The binder covered a surface formed by the N-terminal loop and neighbouring helices of an ankyrin repeat protein from Actinomycetes. This surface offered exposed backbone, a patch of leucines, and a run of acidic and basic side chains. The binder was a nanobody of 114 residues, numbered here sequentially along the chain.

Target sequence: MESPLSPDDLAQLIEQAAETGDLALLRRLADAGSTDALDQLVESATEQENYDELRRLAAAGNQDAADILAELDADT

Starting nanobody: QVQLQESGGGLVQAGGSLRLSCAASGSNLSNIIMGWYRQAPGKQREFVAISLYGSALLAGSVKGRFTISRDNAKNTVYLQMNSLEPEDTAVYYCNVHHEILDYWGQGTQVTVSA

Structure prediction before any mutation:
Amino acid sequence: MESPLSPDDLAQLIEQAAETGDLALLRRLADAGSTDALDQLVESATEQENYDELRRLAAAGNQDAADILAELDADT
Amino acid sequence: QVQLQESGGGLVQAGGSLRLSCAASGSNLSNIIMGWYRQAPGKQREFVAISLYGSALLAGSVKGRFTISRDNAKNTVYLQMNSLEPEDTAVYYCNVHHEILDYWGQGTQVTVSA
């Protein structure tokens, strides 16, 4: 039986995933309910120009991802 | 590459229990993160539980009823499902994260009858 993940350990995992560009880990943590991981996923997907991830997030209702996609279209 | 073998699903009456297993095989499997998602008919796949470095996160809907555990020597994760409800009926998928990549099992059906 495993212990619950501490908030400090969760924050460290998010920071590590951001540093390595690990979108899949960020997605798992966001799915588990971490709004911090969700925010980081949007930011990291933007940095990587991963438009498929941003579209998926926007389709799931994430307004930040939708706003980023709309801004990119206006700049073309 | 990582290969996954899932087992343990089936039909059970409400209030019953099941234990799912997922064994990961491949080379260099240190520091893998393992977990479970599920997908009920007509719904999107949803998070159930994840095992992280000896710690766990569980979805709120299954806390107190489900537990996740793992045997690191076998690279195997288990989902113990107690007090099952008809709403738990779904295909359950094992997820493994290894080096920035996700791997998914083929899914195992769990059906909980009233």
């Amino acid at each position: 039986m495993e212990s619950p993940l501490s908030p400090d350990d969760l924050a460290q995992l998010i920071e590590q995933a951001a540093e390595t560009g690990d979108l899949a880990l960020l997605r798992r943590l966001a799915d588990a309910g971490s709004t911090d991981a969700l925010d980081q996923l949007v930011e990291s997907a933007t940095e990587q120009e991963n438009y498929d991830e941003l579209r998926r997030l926007a389709a799931a209702g994430n307004q930040d991802a939708a706003d980023i996609l709309a801004e990119l279209d206006a700049d073309t | 590459q990582v290969q996954l073998q899932e087992s343990g699903g089936g039909l059970v009456q409400a209030g019953g229990s099941l234990r799912l297993s997922c064994a990961a095989s491949g080379s260099n499997l240190s520091n893998i993160i393992m977990g479970w998602y599920r997908q009920a008919p007509g719904k999107q796949r949803e998070f159930v539980a994840i095992s992280l470095y000896g710690s766990a996160l569980l979805a709120g809907s299954v806390k107190g009823r489900f537990t996740i555990s793992r045997d690191n020597a076998k690279n195997t994760v288990y989902l113990q499902m107690n007090s099952l409800e008809p709403e738990d009926t779904a295909v359950y998928y094992c997820n493994v994260h290894h080096e920035i990549l996700d791997y998914w099992g083929q899914g195992t059906q769990v059906t909980v009858s009233a």

At the start, the nanobody's CDR2 loop paired with the backbone of target Ser3 and Leu5 and covered Leu13. Framework residues Tyr37 and Phe47 met target Asp31, while Asp102 in CDR3 formed salt bridges with target Arg27 and Arg28. All structures and binding effects were computed, and none was measured. Each mutant was built from the reference, the best design so far, and compared with it.

## Mutant 1: N95R, H97T

With N95R and H97T in CDR3, predicted affinity rose, and the mutant became the reference. Arg95 kept the contact with target Arg28 and added a salt bridge to Asp31, despite lying near two target arginines. Thr97 exchanged the histidine's contacts with target Asp22, Ala24 and Leu25 for a hydrogen bond to Arg28. Either mutation may have supplied the gain.

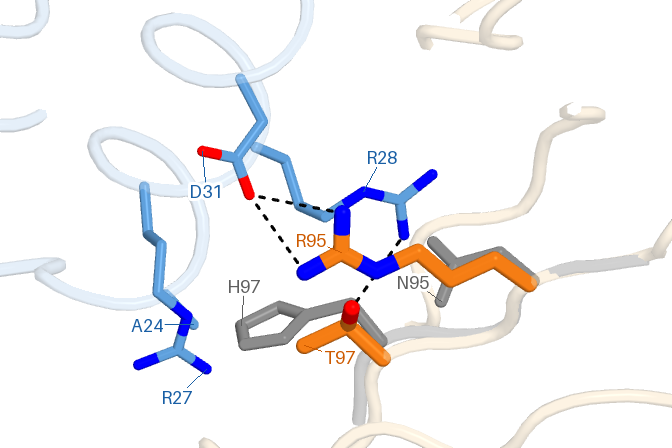
N95R and H97T near target Ala24, Arg27, Arg28 and Asp31, with old side chains gray, new ones orange and target residues blue. Throughout, dashed lines are the polar contacts of just the one model drawn; the description keeps to bonds found in a majority of the models.

## Mutant 2: I33V, S51A

Combining I33V in CDR1 with S51A in CDR2 gave a far poorer predicted binder. Ile33 had rested against target Leu25 and Arg28, and Ser51 had hydrogen-bonded to target Glu2. Trimming a carbon and a hydroxyl may have weakened both contacts, but no reliable complex emerged to show it.

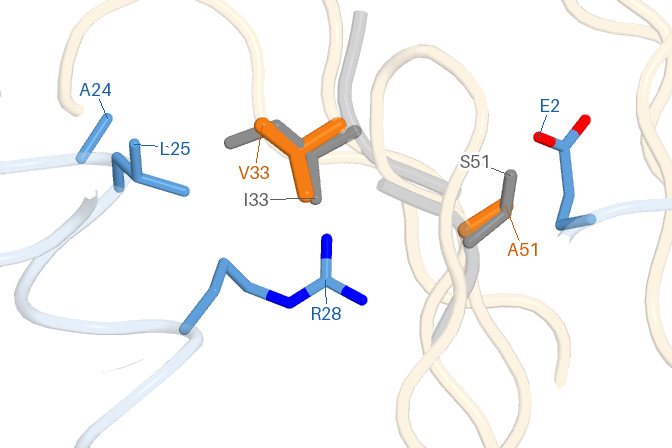
I33V and S51A near target Glu2, Leu25 and Arg28.

## Mutant 3: I50W, G54N, S55L

The CDR2 mutant I50W, G54N, S55L scored far below the reference and could not be placed with confidence. The original residues had engaged target Arg28, the Ser3 backbone and Leu5, respectively. Three larger side chains plausibly crowded this close-fitting segment.

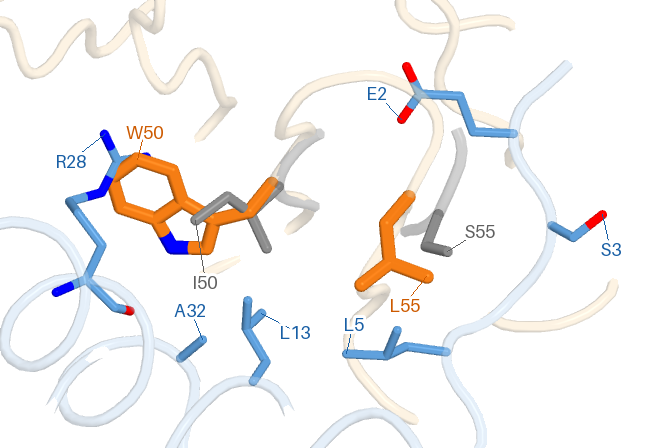
I50W and S55L near target Leu5, Leu13 and Arg28.

## Mutant 4: Y53N, V96N

Y53N in CDR2 with V96N in CDR3 underperformed severely in silico, leaving the binding geometry uncertain. Tyr53 had only grazed target Glu2, and Val96 target Arg28, so these contacts did not explain the loss.

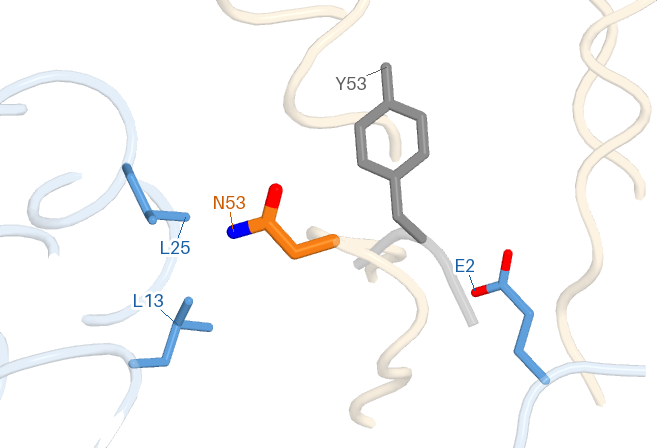
Y53N near target Glu2, Leu13 and Leu25.

## Mutant 5: G35S, G54V

After G35S in CDR1 and G54V in CDR2, predicted affinity fell steeply, and no dependable arrangement was found. Gly35 had brushed target Arg28, while Gly54 had bonded to the backbone of target Ser3. Glycine allows tight spaces and turns, which either position may have required.

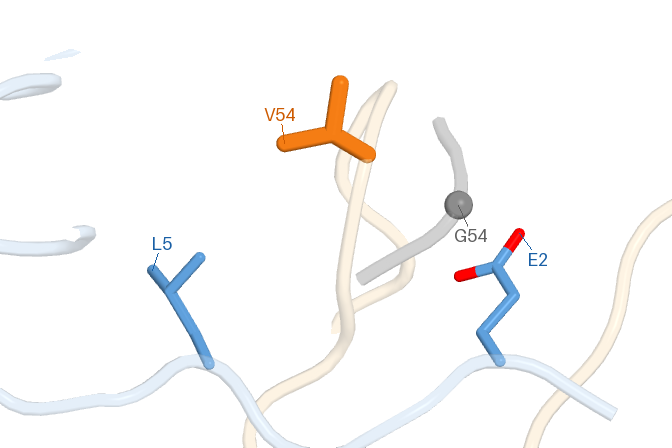
G54V near target Glu2 and Leu5.

## Mutant 6: G54A, L57T

The CDR2 pair G54A and L57T scored far below the reference, without a trustworthy complex. Even a methyl group at position 54 may have disturbed the pairing with target Ser3. Alternatively, the smaller, polar threonine may have failed to cover target Leu5 as Leu57 had.

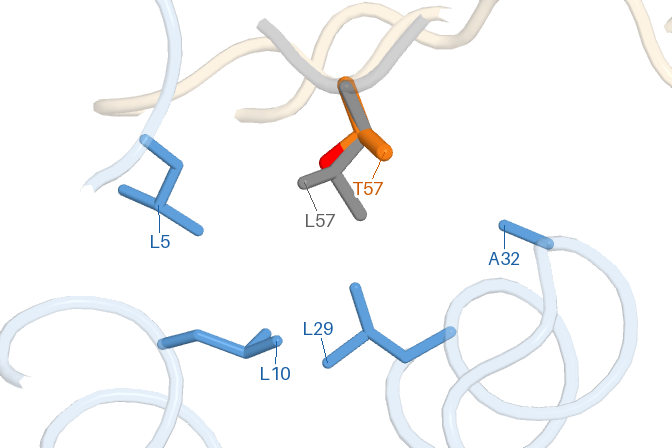
L57T near target Leu5, Leu29 and Ala32.

## Mutant 7: S55K, I100V

S55K in CDR2 and I100V in CDR3 scored level with the reference and were not kept. Lys55 preserved the contact with target Leu5 and added a salt bridge to Asp9. Val100 only skimmed target Ala24 and Arg27, which isoleucine had engaged more closely. Gains and losses may have cancelled.

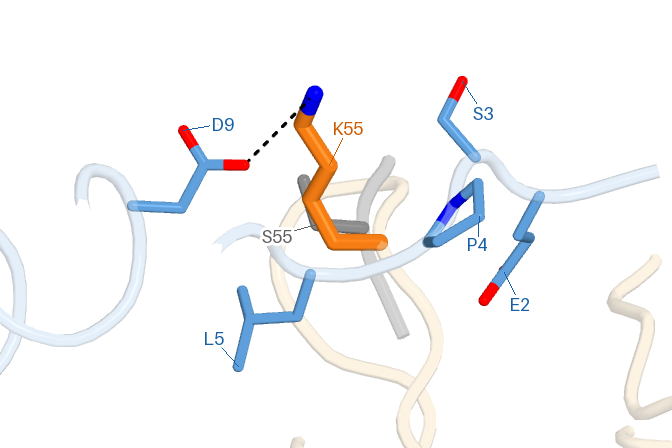
S55K near target Leu5 and Asp9.

## Mutant 8: I33F, S51P, S55T

I33F in CDR1, with S51P and S55T in CDR2, produced a much poorer predicted binder whose placement was unresolved. Proline lacked the hydroxyl of Ser51, the partner of target Glu2, and may have distorted the loop. Added bulk beside target Leu25 or Leu5 could also have contributed.

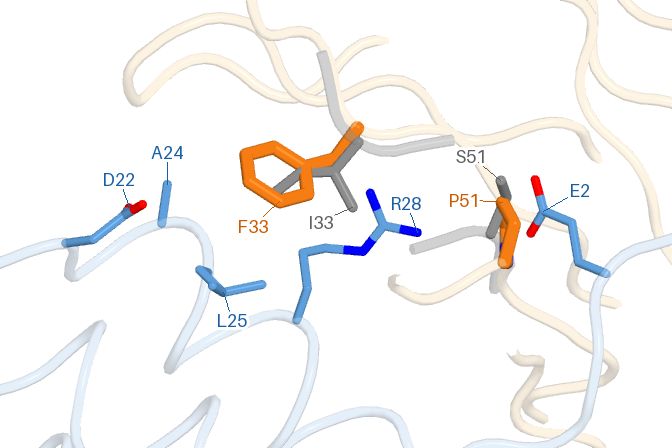
I33F and S51P near target Glu2, Leu25 and Arg28.

## Mutant 9: L57F, D102V

L57F in CDR2 and D102V in CDR3 greatly underperformed in silico and yielded no credible complex. Valine could not replace the salt bridge from Asp102 to target Arg27, and phenylalanine may have fitted against target Leu5 less well than leucine.

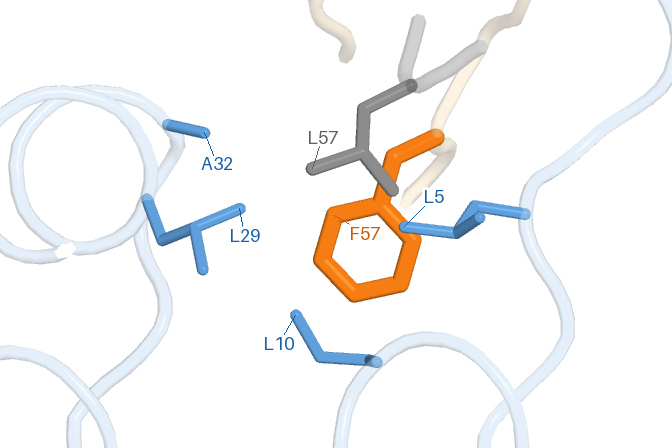
L57F near target Leu5, Leu29 and Ala32.

## Mutant 10: A56T, R95N, H98F

A56T in CDR2, with R95N and H98F in CDR3, scored above the reference and replaced it. Thr56 preserved the backbone bonds to target Ser3 and Leu5. The restored Asn95 gave up the salt bridge to target Asp31 but hydrogen-bonded to Arg28, perhaps also relieving charge repulsion. Position 98 made no lasting target contact before or after, while binder Tyr53 settled against target Leu13 and Leu25. No single mutation could be credited.

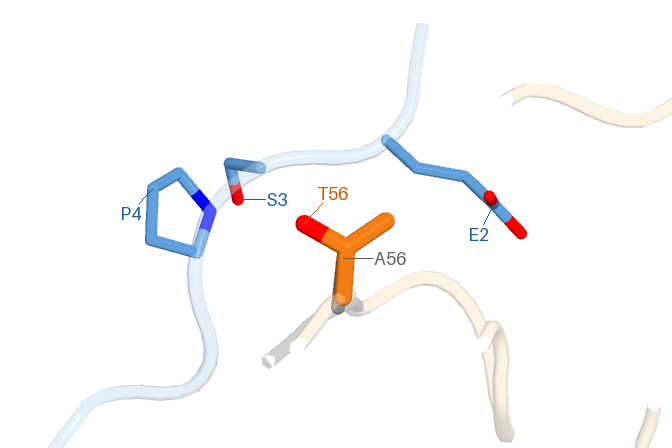
A56T near target Glu2, Ser3 and Pro4.

## Mutant 11: S55N, D102L

With S55N in CDR2 and D102L in CDR3, predicted affinity fell sharply, and the binder's position became uncertain. Ser55 had touched target Leu5, and Asp102 had paired with target Arg27 and Arg28. Since position 55 had accepted lysine, the lost negative charge seemed the likelier cause.

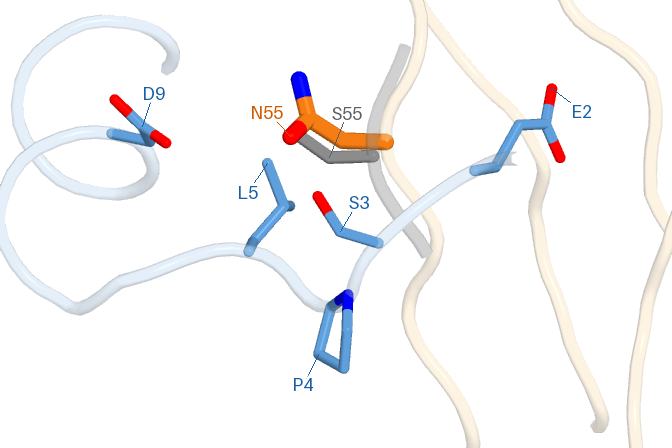
S55N near target Ser3, Leu5 and Asp9.

## Mutant 12: I33R, Y53H

The mutant carrying I33R in CDR1 and Y53H in CDR2 was a far poorer predicted binder. Arg33 turned a marginal contact into packing against target Leu25 and a salt bridge with Asp22. His53, however, lost the tyrosine's hold on target Leu13 and Leu25. The new ion pair apparently did not compensate for uncovering this nonpolar surface.

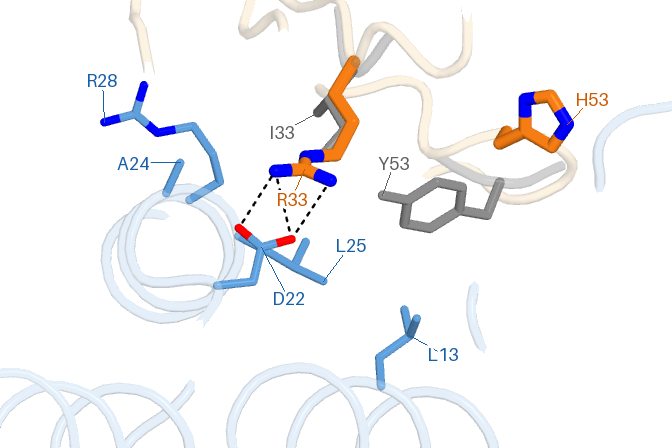
I33R and Y53H near target Leu13, Asp22 and Leu25.

## Mutant 13: Y53R, L57P

Y53R and L57P, both in CDR2, scored below the reference. Arg53 still reached target Leu13 but not Leu25, and Pro57 kept target Ala32 but released Leu5. Hydrogen bonds from binder Ser51 and Thr56 to target Glu2 and Ser3 also disappeared, suggesting that the loop had shifted.

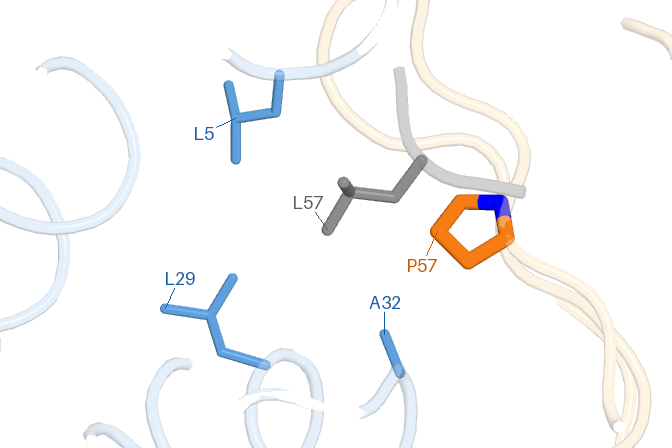
L57P near target Leu5, Leu29 and Ala32.

## Mutant 14: I32P, I100N

I32P in CDR1 and I100N in CDR3 outperformed the reference in silico and were carried forward. Ile100 had hardly reached target Ala24, whereas Asn100 lay against target Asp22, plausibly a better neighbour for a polar group. Binder Thr97 regained its hydrogen bond to target Arg28. Binder position 32 had no persistent target contact, so any effect there was probably indirect.

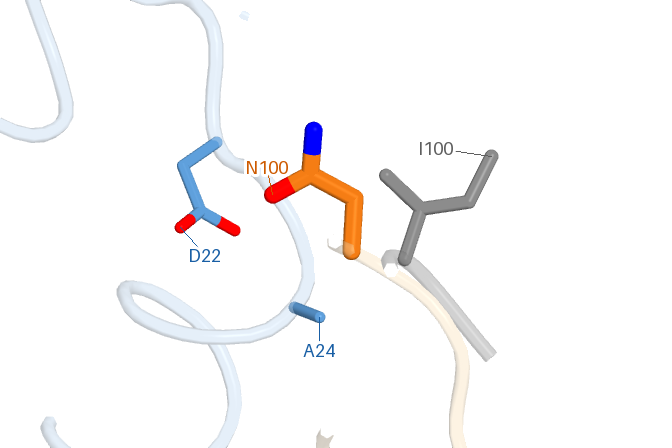
I100N near target Asp22 and Ala24.

## Mutant 15: N28G, N100K

N28G in CDR1 with N100K in CDR3 gave a better predicted binder, which became the reference. The longer Lys100 stayed against target Asp22 and also reached Thr20, hydrogen-bonding to its backbone. A positive charge probably suited this acidic neighbourhood. Binder position 28 formed no stable target contact, although an effect on loop shape remained possible.

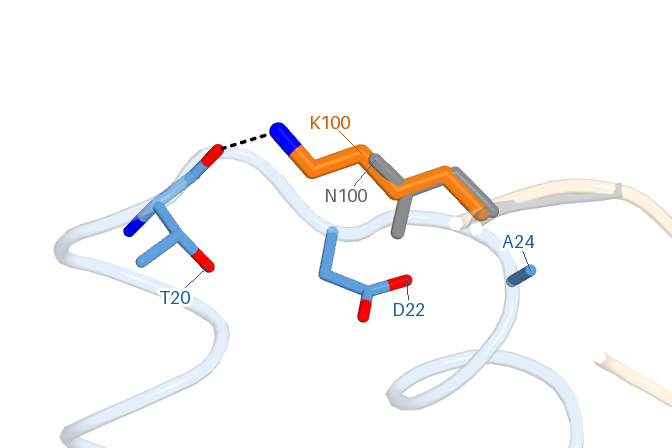
N100K near target Thr20, Asp22 and Ala24.

## Mutant 16: L57N, N95F

L57N in CDR2 and N95F in CDR3 scored far below the reference. The polar Asn57 lost the leucine's contact with target Leu5 and scarcely reached Ala32. Phe95 remained against target Arg28, but binder Thr97 lost its hydrogen bond to that arginine. Either disturbance could have been responsible.

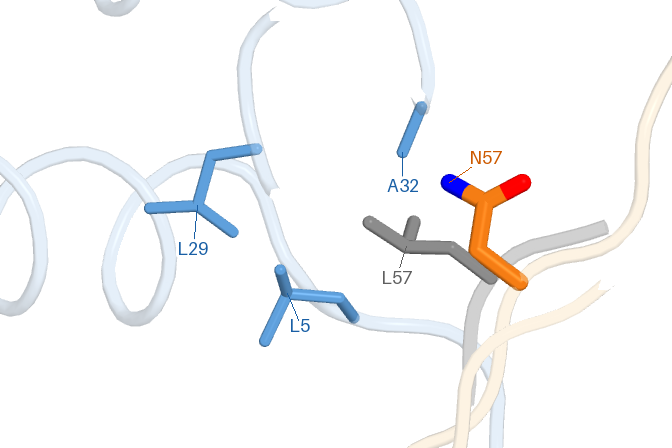
L57N near target Leu5, Leu29 and Ala32.

## The final design

Mutant 15 was the best overall and a far better predicted binder than the start. It carried N28G, I32P, A56T, H97T, H98F and I100K.

Final nanobody: QVQLQESGGGLVQAGGSLRLSCAASGSGLSNPIMGWYRQAPGKQREFVAISLYGSTLLAGSVKGRFTISRDNAKNTVYLQMNSLEPEDTAVYYCNVTFEKLDYWGQGTQVTVSA

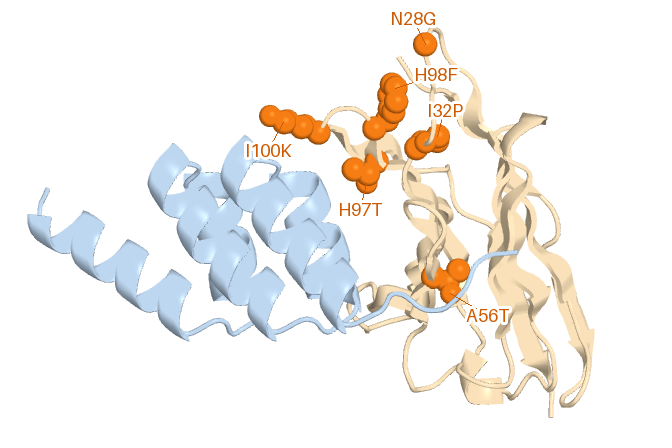
The final complex, with the target pale blue, the binder pale orange and side chains that differ from the start as orange spheres.

The predictions favored a CDR2 that paired with the target's N-terminal backbone through position 56, bonded to Glu2 through Ser51, and covered target Leu13 and Leu5 with the large hydrophobic side chains of Leu52, Tyr53 and Leu57. Around target Arg27 and Arg28, they favored the binder's acidic Asp102 and small polar residues at 95 and 97, with Ile50 alongside and framework Tyr37 and Phe47 against target Asp31. Near target Thr20 and Asp22, they favored a polar or positive side chain at binder position 100.

The predictions argued against replacing binder Gly54, neutralizing Asp102, or exchanging Ile33, Ser51, Tyr53 or Leu57, although none of these was changed alone. They also gave no advantage to mutants that gained a salt bridge while losing contact with the target's leucines.